User: The target is immunity protein 68 from Bacteroidales.

Target sequence: MELYIKKWWGNYIGGCDDSLLLLDYFGNQEQYNLELSKILSDIHLNVLLKEDSVNGGDVYFCIDESYEPHFDMAIDVVIDLSAILLESIKNGEVNIEELDPNSEYSNFFSISTSKDDAMLLLSGLNKFINAPQEYELADFMDENELKELVDACKEMSSILTDCISQM

Starting nanobody, numbered sequentially: QVQLQESGGGLVQAGGSLRLSCAASGYLFRFYGMGWYRQAPGKEREFVAAISRRGDTDYADSVKGRFTISRDNAKNTVYLQMNSLKPEDTAVYYCAALGSSLTDYYYWGQGTQVTVSS

Predicted starting complex, target first:
């Protein structure tokens, strides 16, 4: 099944090293059905979203090996996870190979969520949309690039809002 | 697709200096950490230096204080300044774009030879 998010994914969404780390997280999940609450907790994004602290800085999570990867920017993860949630809602499941054809992972997964958890993630996306220049991510993009990213995020946010309202 | 092309290798006397460059093609270079690795004949490839997207650096102990990694995002280029070169630094040097973990390097260059004569 072709990605629902194909028009956005692989450019400024899903197109950074934080995106690959997020796919590595999903590729290492043993279960097909994943709860959004658990995803947010595992990658420590739930606390940052509640504290409104996603505009920059490192987000660490622990893998059981002797290395400690981290996301460079929490907002990369908010944006990418919002897209992945939308894919799961629209297509019923997510295929890692479609998100990254070079991936060593071939698993599929589906994301289940409460309305509250989906709204928490969406709130992080909307805060970026409303004030993108306040995020460290904007320091790496010119005005046209940032506008393109924000416009894509607005489209996703509108669709996600509709999806969540019907839950 | 990101493509990486190293340059600046060559023959240098011990104690000398070289500067390696790695030119990246692809509009998303600014969104990846970059690294340098090296492989001497008959040895395993080893880490030399890394620089995060945000500019944080890390070095192998064997090169600390002698090598400096830097990046120029406007030119889509990462550099390795190598000073006080030793014969033990002789290797093929590879540029890499860092992936999701230190074990998953996503893009690699073709390599450039550095030879340090005594």
């Amino acid at each position: 099944m072709e990605l629902y998010i194909k028009k956005w994914w692989g450019n400024y969404i899903g197109g950074c090293d934080d995106s690959l780390l997020l796919l590595d997280y999903f590729g290492n999940q043993e279960q097909y059905n994943l709860e959004l609450s658990k995803i947010l907790s595992d990658i420590h994004l739930n606390v940052l979203l509640k504290e409104d602290s996603v505009n920059g800085g490192d987000v660490y999570f622990c893998i059981d090996e002797s290395y400690e990867p981290h996301f460079d920017m929490a907002i990369d993860v908010v944006i990418d996870l919002s897209a992945i949630l939308l894919e799961s809602i629209k297509n019923g499941e997510v295929n890692i190979e479609e998100l990254d054809p070079n991936s060593e992972y071939s698993n599929f997964f589906s994301i289940s969520t409460s309305k509250d958890d989906a709204m928490l993630l969406l709130s992080g996306l909307n805060k970026f949309i409303n004030a993108p220049q306040e995020y460290e991510l904007a320091d790496f993009m010119d005005e046209n690039e940032l506008k393109e990213l924000v416009d894509a995020c607005k489209e996703m946010s509108s669709i996600l809002t509709d999806c969540i309202s019907q839950m | 697709q990101v493509q990486l092309q190293e340059s600046g290798g060559g023959l240098v006397q011990a104690g000398g200096s070289l500067r390696l460059s790695c030119a990246a093609s692809g509009y998303l270079f600014r969104f990846y950490g970059m690294g340098w690795y090296r492989q001497a004949p008959g040895k395993e490839r080893e880490f030399v230096a890394a620089i995060s997207r945000r500019g944080d650096t890390d070095y192998a102990d064997s090169v600390k204080g002698r090598f400096t990694i830097s990046r120029d995002n406007a030119k889509n280029t990462v550099y390795l300044q190598m000073n006080s070169l030793k014969p033990e630094d002789t290797a093929v040097y590879y540029c890499a774009a860092l992936g999701s973990s230190l074990t998953d390097y996503y893009y690699w260059g073709q390599g450039t030879q550095v030879t340090v004569s005594s």

All structures and binding effects here come from computation, not experiment.

The first mutant is R53S+S100D. Binder R53 forms salt bridges with target D18, D72 and D76, while S100 rests against target L21 and D24. What happens?

Expert: It is predicted to diminish binding sharply, with no reliable pose. Removing a positive charge and adding a negative one probably suits this acidic surface poorly.

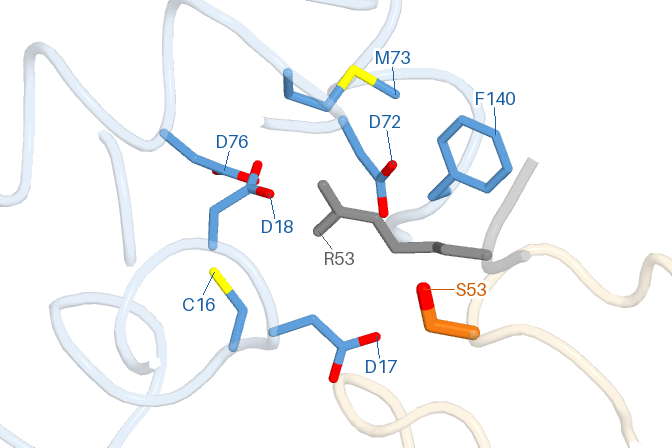
R53S near target D18, D72 and D76, with the old side chain gray, the new one orange and target residues blue. Throughout, dashed lines are the polar contacts of just the one model drawn; a bond that most other predictions lack is treated as absent in the text.

User: What about R30K+R53A+R54L? Besides R53's bridges, binder R30 pairs with target E145, and R54 with target D58 and E136.

Expert: Predicted binding diminishes greatly, and the placement is uncertain. Lysine keeps its charge, but alanine and leucine cannot form salt bridges, a likely cost.

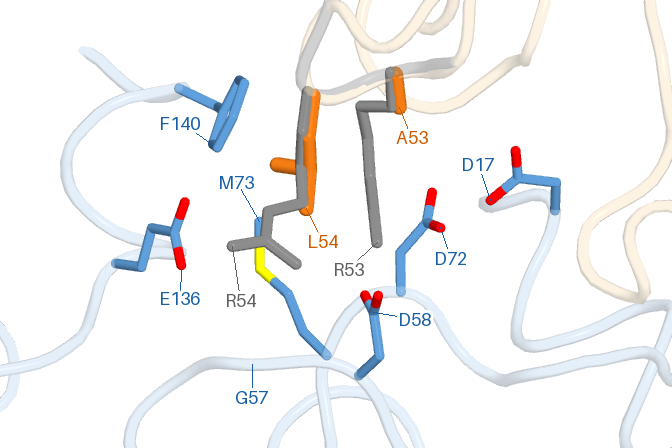
R54L and R53A, overlaid on the earlier pose, near target D58, D72 and E136.

User: And L102N+T103R, in CDR3? Binder L102 grazes target Y67, and T103 has no lasting contact.

Expert: This is predicted to boost binding and becomes the running best. Neither new residue touches the target consistently, so direct contacts don't explain the gain. The effect may be indirect: binder S100 gains hydrogen bonds to target D17 and D18, although Y27 and Y106 lose some contacts.

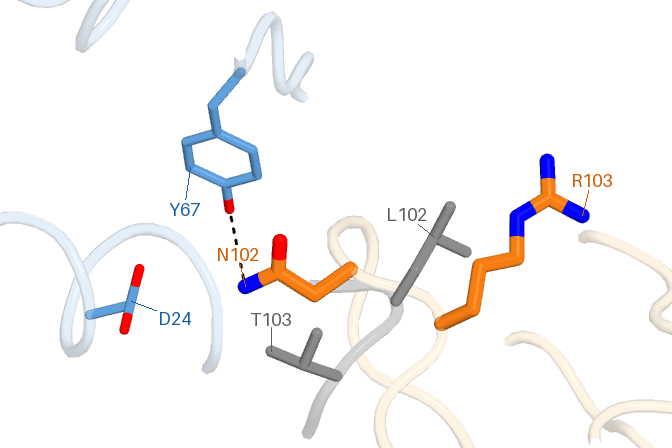
L102N and T103R with target D24 and Y67.

User: From there, R30S+S100R+N102L? Binder R30 bridges to target E145, S100 bonds to target D17 and D18, and N102 makes no steady contact.

Expert: The mutant is predicted to diminish binding. Binder S30 retains a hydrogen bond to target F140's backbone, and R100 pairs with target D24. That new bridge may not repay the lost links to E145, D17 and D18.

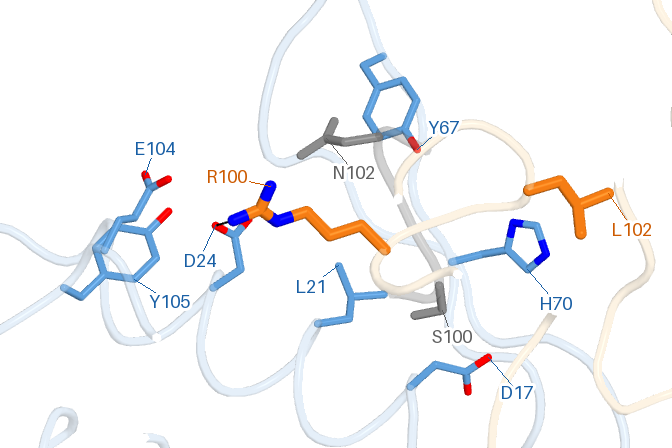
S100R and N102L near target D17, L21 and D24.

User: Next is R30V+R53E+R54K. All these binder arginines pair with target carboxylates.

Expert: Binding is predicted to diminish steeply, and no dependable complex emerges. Glutamate at 53 would face target aspartates, so repulsion is plausible, though the other replacements may contribute.

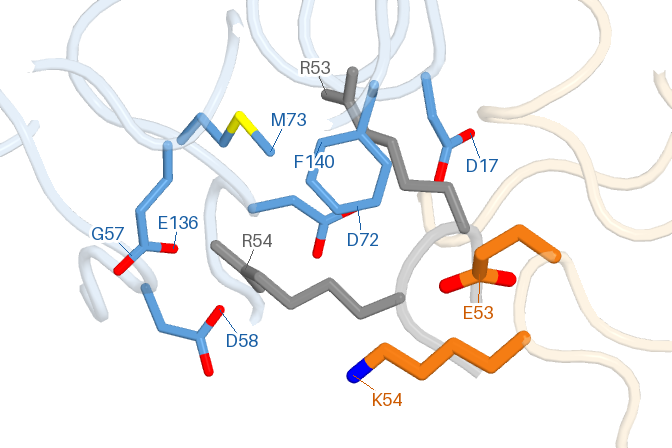
R53E and R54K near target D17, D58, D72 and E136.

User: How does L28I+G99A fare? Binder L28 lies against target G15, and G99 brushes target D17 and L20.

Expert: Predicted binding is essentially unchanged, so the running best stays. Binder I28 leans on target Y12 instead, A99 skims target D17, and F31 loses contact with target M141. These modest replacements seem tolerated.

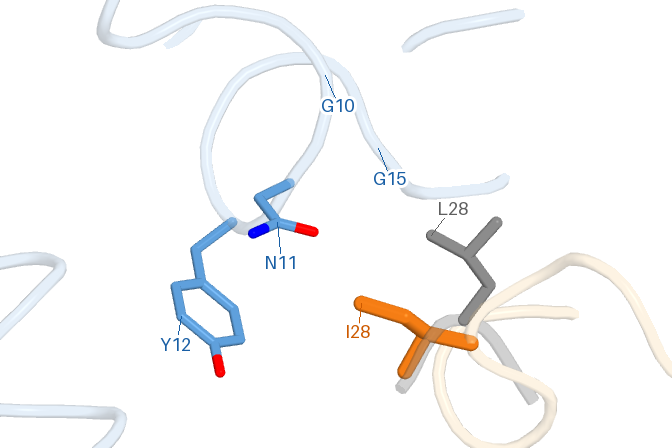
L28I near target Y12 and G15.

User: And R54G+S101G? Binder R54 bridges to target D58 and E136, while S101 hydrogen-bonds to target Y67.

Expert: A large drop in binding is predicted, without a trustworthy pose. Glycines remove both side chains and may loosen the loops too.

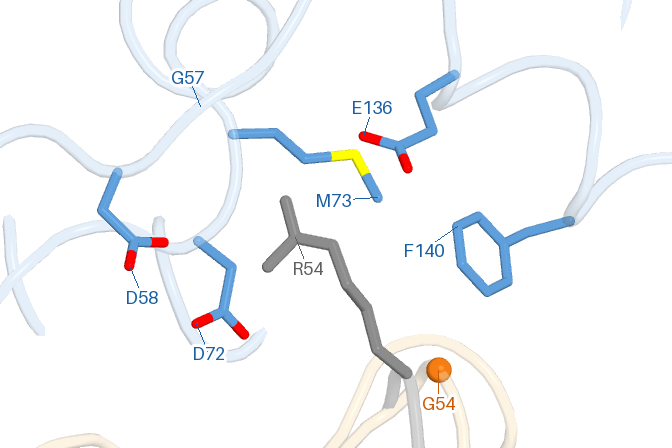
R54G near target D58, D72 and E136.

User: What of Y32L+S101N+N102S? Binder Y32 covers target G15, C16, D17 and L20, S101 meets target Y67 and P69, and N102 has no stable partner.

Expert: This is predicted to diminish binding heavily, leaving the pose unresolved. Losing tyrosine's broad ring may matter, but its share cannot be separated.

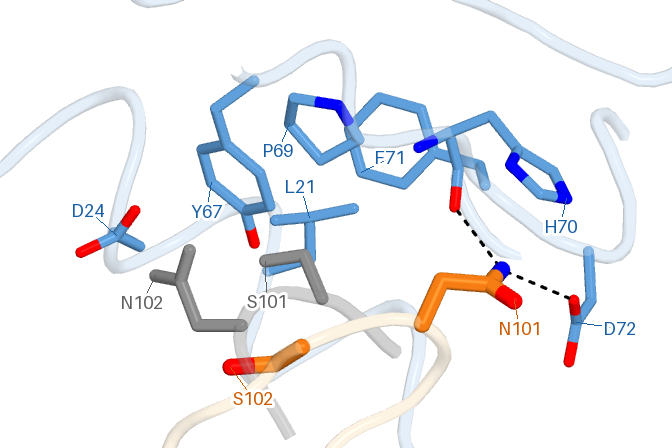
S101N and N102S near target Y67 and P69.

User: Then R54H+Y106L? Binder R54 reaches target D58 and E136, and Y106 sits against target L20.

Expert: Modelled binding diminishes greatly, with no clear docking position. Histidine is shorter than arginine and mostly neutral, so it probably cannot sustain those bridges.

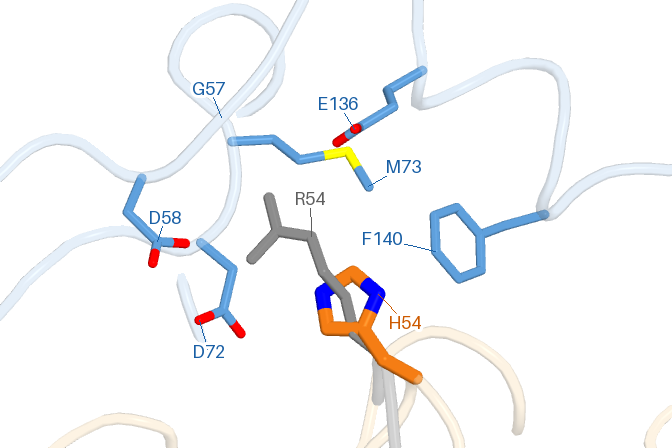
R54H near target D58 and E136.

User: What does R53I+R54G do? Together, these CDR2 arginines engage target D17, D18, D58, D72, D76 and E136.

Expert: It is predicted to diminish binding severely, and the complex is uncertain. Only this pair changes, which supports the idea that the acidic patch needs at least one of them.

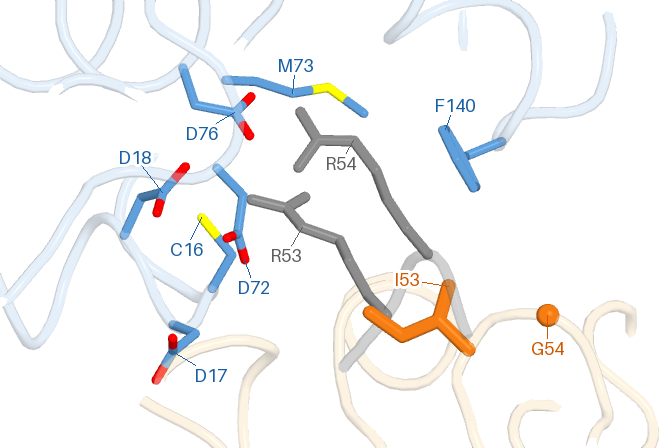
R53I and R54G near target D18, D72 and D76.

User: In CDR1, what about Y27I+F31W? Binder Y27 lightly contacts target N11 and Y12, while F31 nestles among target Y12, C16, F140 and M141.

Expert: Predicted binding diminishes sharply, with no settled pose. Tryptophan may be too bulky for that hydrophobic pocket, although Y27I could also contribute.

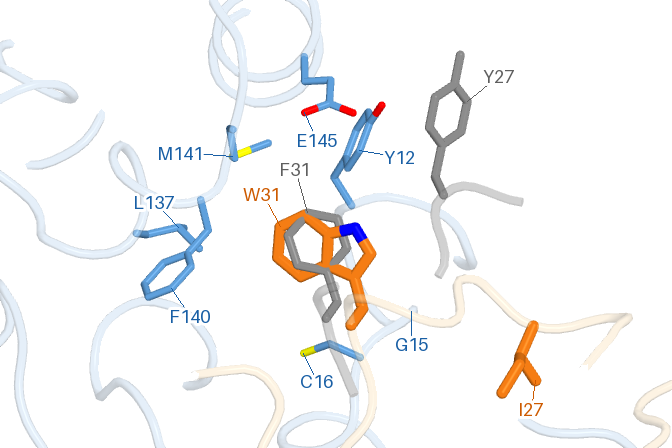
F31W and Y27I near target Y12, F140 and M141.

User: And F31Y+Y32W? Binder F31 occupies that pocket, and Y32 lies along target G15 to D17.

Expert: Both remain aromatic, yet the mutant is predicted to diminish binding greatly and cannot be placed reliably. An added hydroxyl or a larger ring may disturb a close fit.

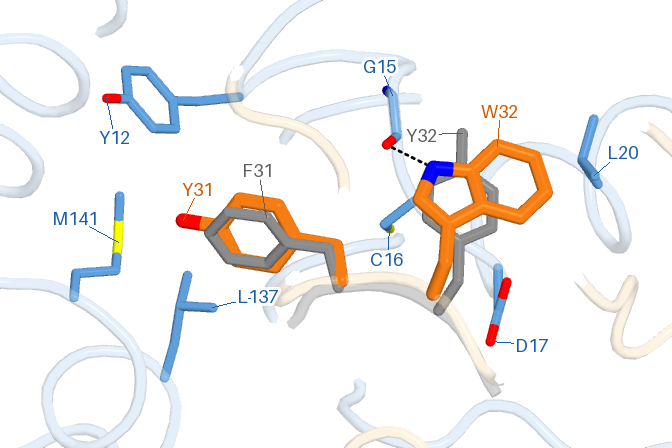
F31Y and Y32W near target Y12, C16, D17 and L20.

User: Next comes L98P+G99A+Y107T. Binder L98 and G99 graze target D17 and L20, and Y107 brushes target N102.

Expert: This is predicted to boost binding substantially and becomes the running best. The pose shifts: binder A99's backbone hydrogen-bonds to target N102, S100 rests against that same residue, and R54 gains contact with target M73, while R53 loses its bridge to target D17. Binder P98 makes only slight contact, and T107 nothing lasting. Proline and alanine may restrain CDR3 in a favorable shape, but no replacement earns the credit alone.

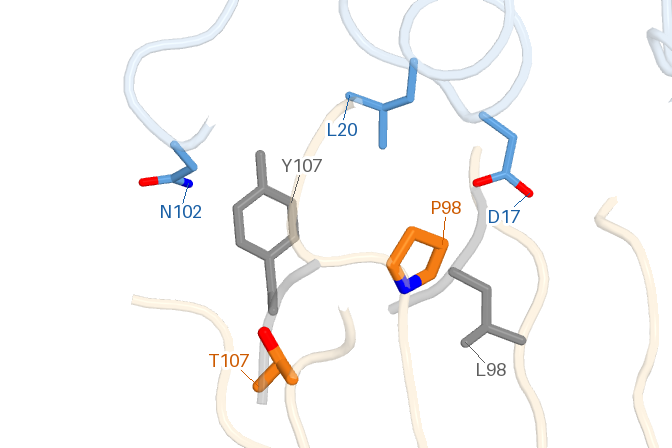
Y107T and L98P near target D17, L20 and N102.

User: On that design, F31S+Y32F+S101P? Binder F31 fills its pocket, Y32 bonds to target G15's backbone, and S101 now bonds to target D100 and S103.

Expert: Binding is predicted to diminish markedly, with no credible pose. The mutant gives up a ring at 31 and hydroxyls at 32 and 101, probably sacrificing both packing and hydrogen bonds.

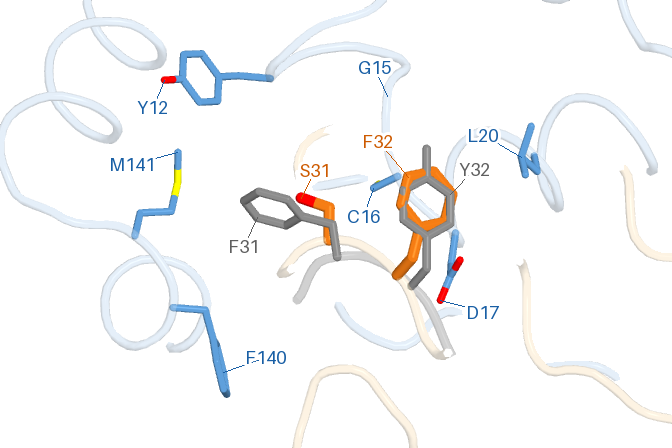
Y32F and F31S near target Y12, G15 and M141.

User: What about F31L+R53I+R54Y? Binder F31 contacts target Y12, C16 and M141, and the arginines bridge to target D18, D76, D58 and E136.

Expert: A steep loss of binding is predicted, and the arrangement is doubtful. The missing charges could account for it, so this says little about leucine at 31.

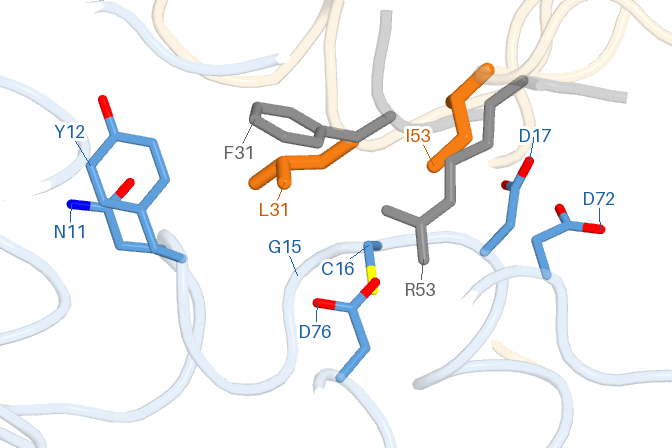
F31L and R53I near target Y12, C16 and D76.

User: And L28Q+D56N? Binder L28 rests on target Y12, and D56 sits close to target D58.

Expert: The pair is predicted to boost binding and becomes the running best. Binder Q28 hydrogen-bonds to target N11, and N56 to target D58. The neutral amide at 56 likely turns repulsion into attraction, though either replacement could drive the gain.

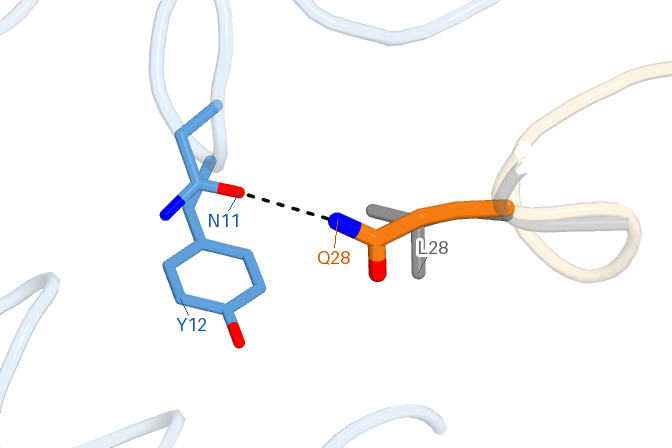
L28Q beside target N11 and Y12.

User: How about Y32A+S100T? Binder Y32 bonds to the backbone of target G15 and C16 and touches L20, while S100 contacts target N102.

Expert: Predicted binding diminishes greatly, with no firm pose. Alanine cannot supply tyrosine's packing or hydroxyl, the likelier problem, though threonine's extra methyl may also interfere.

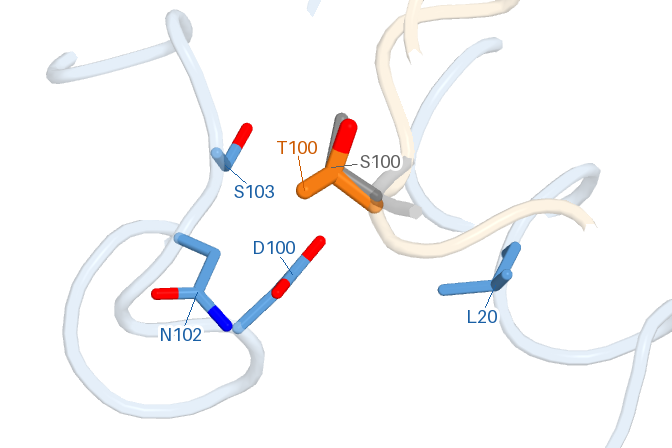
S100T near target D100, N102 and S103.

User: And R30Y+F31I+S100D? Binder R30 pairs with target E145, F31 sits against target Y12 and M141, and S100 touches target N102.

Expert: It is predicted to diminish binding drastically, leaving the placement unclear. A lost bridge, a reshaped hydrophobic contact and another negative charge could each be responsible.

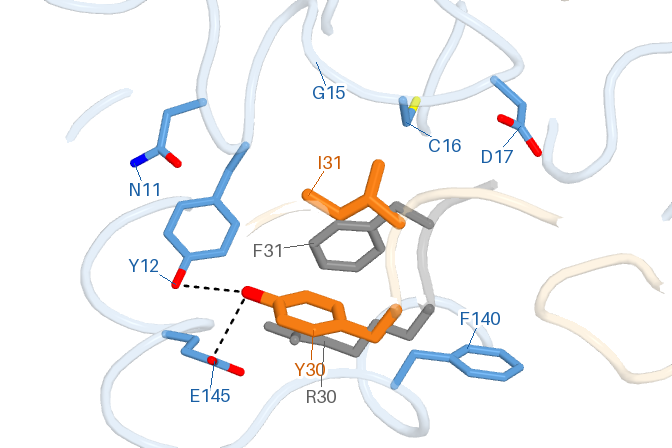
F31I and R30Y near target Y12, F140 and E145.

User: Which design is best overall, and what does this target want?

Expert: The best carries L28Q+D56N+L98P+G99A+L102N+T103R+Y107T. It is predicted to bind far better than the start, with a confidently modelled interface.

Final sequence: QVQLQESGGGLVQAGGSLRLSCAASGYQFRFYGMGWYRQAPGKEREFVAAISRRGNTDYADSVKGRFTISRDNAKNTVYLQMNSLKPEDTAVYYCAAPASSNRDYYTWGQGTQVTVSS

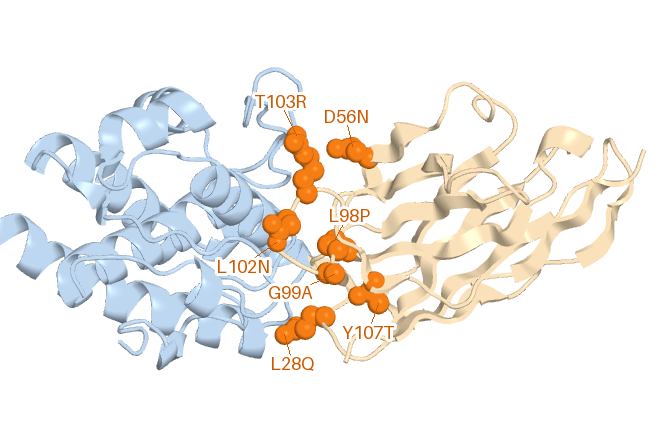
The whole final complex, with the target pale blue, the binder pale orange and side chains that differ from the start as orange spheres.

The predictions favor arginines facing the target's acidic residues: binder R30 at E145, R53 at D18 and D76, R54 at D58 and E136, and, in the final pose, R103 at D64. They favor phenylalanine at binder 31, against target Y12, C16 and M141, and tyrosine at 32, along target G15 to D17. Neutral amides suit binder 28 and 56, beside target N11 and D58.

In CDR3, they favor proline and alanine at 98 and 99, followed by small polar residues: binder S100 against target N102, S101 bonding to target D100 and S103, and N102 bonding to target S103 and E104.

They disfavor removing the CDR2 arginines, placing acidic side chains near target carboxylates, and altering the rings at 31 and 32. Because every mutant combines replacements, these preferences for individual positions remain inferences.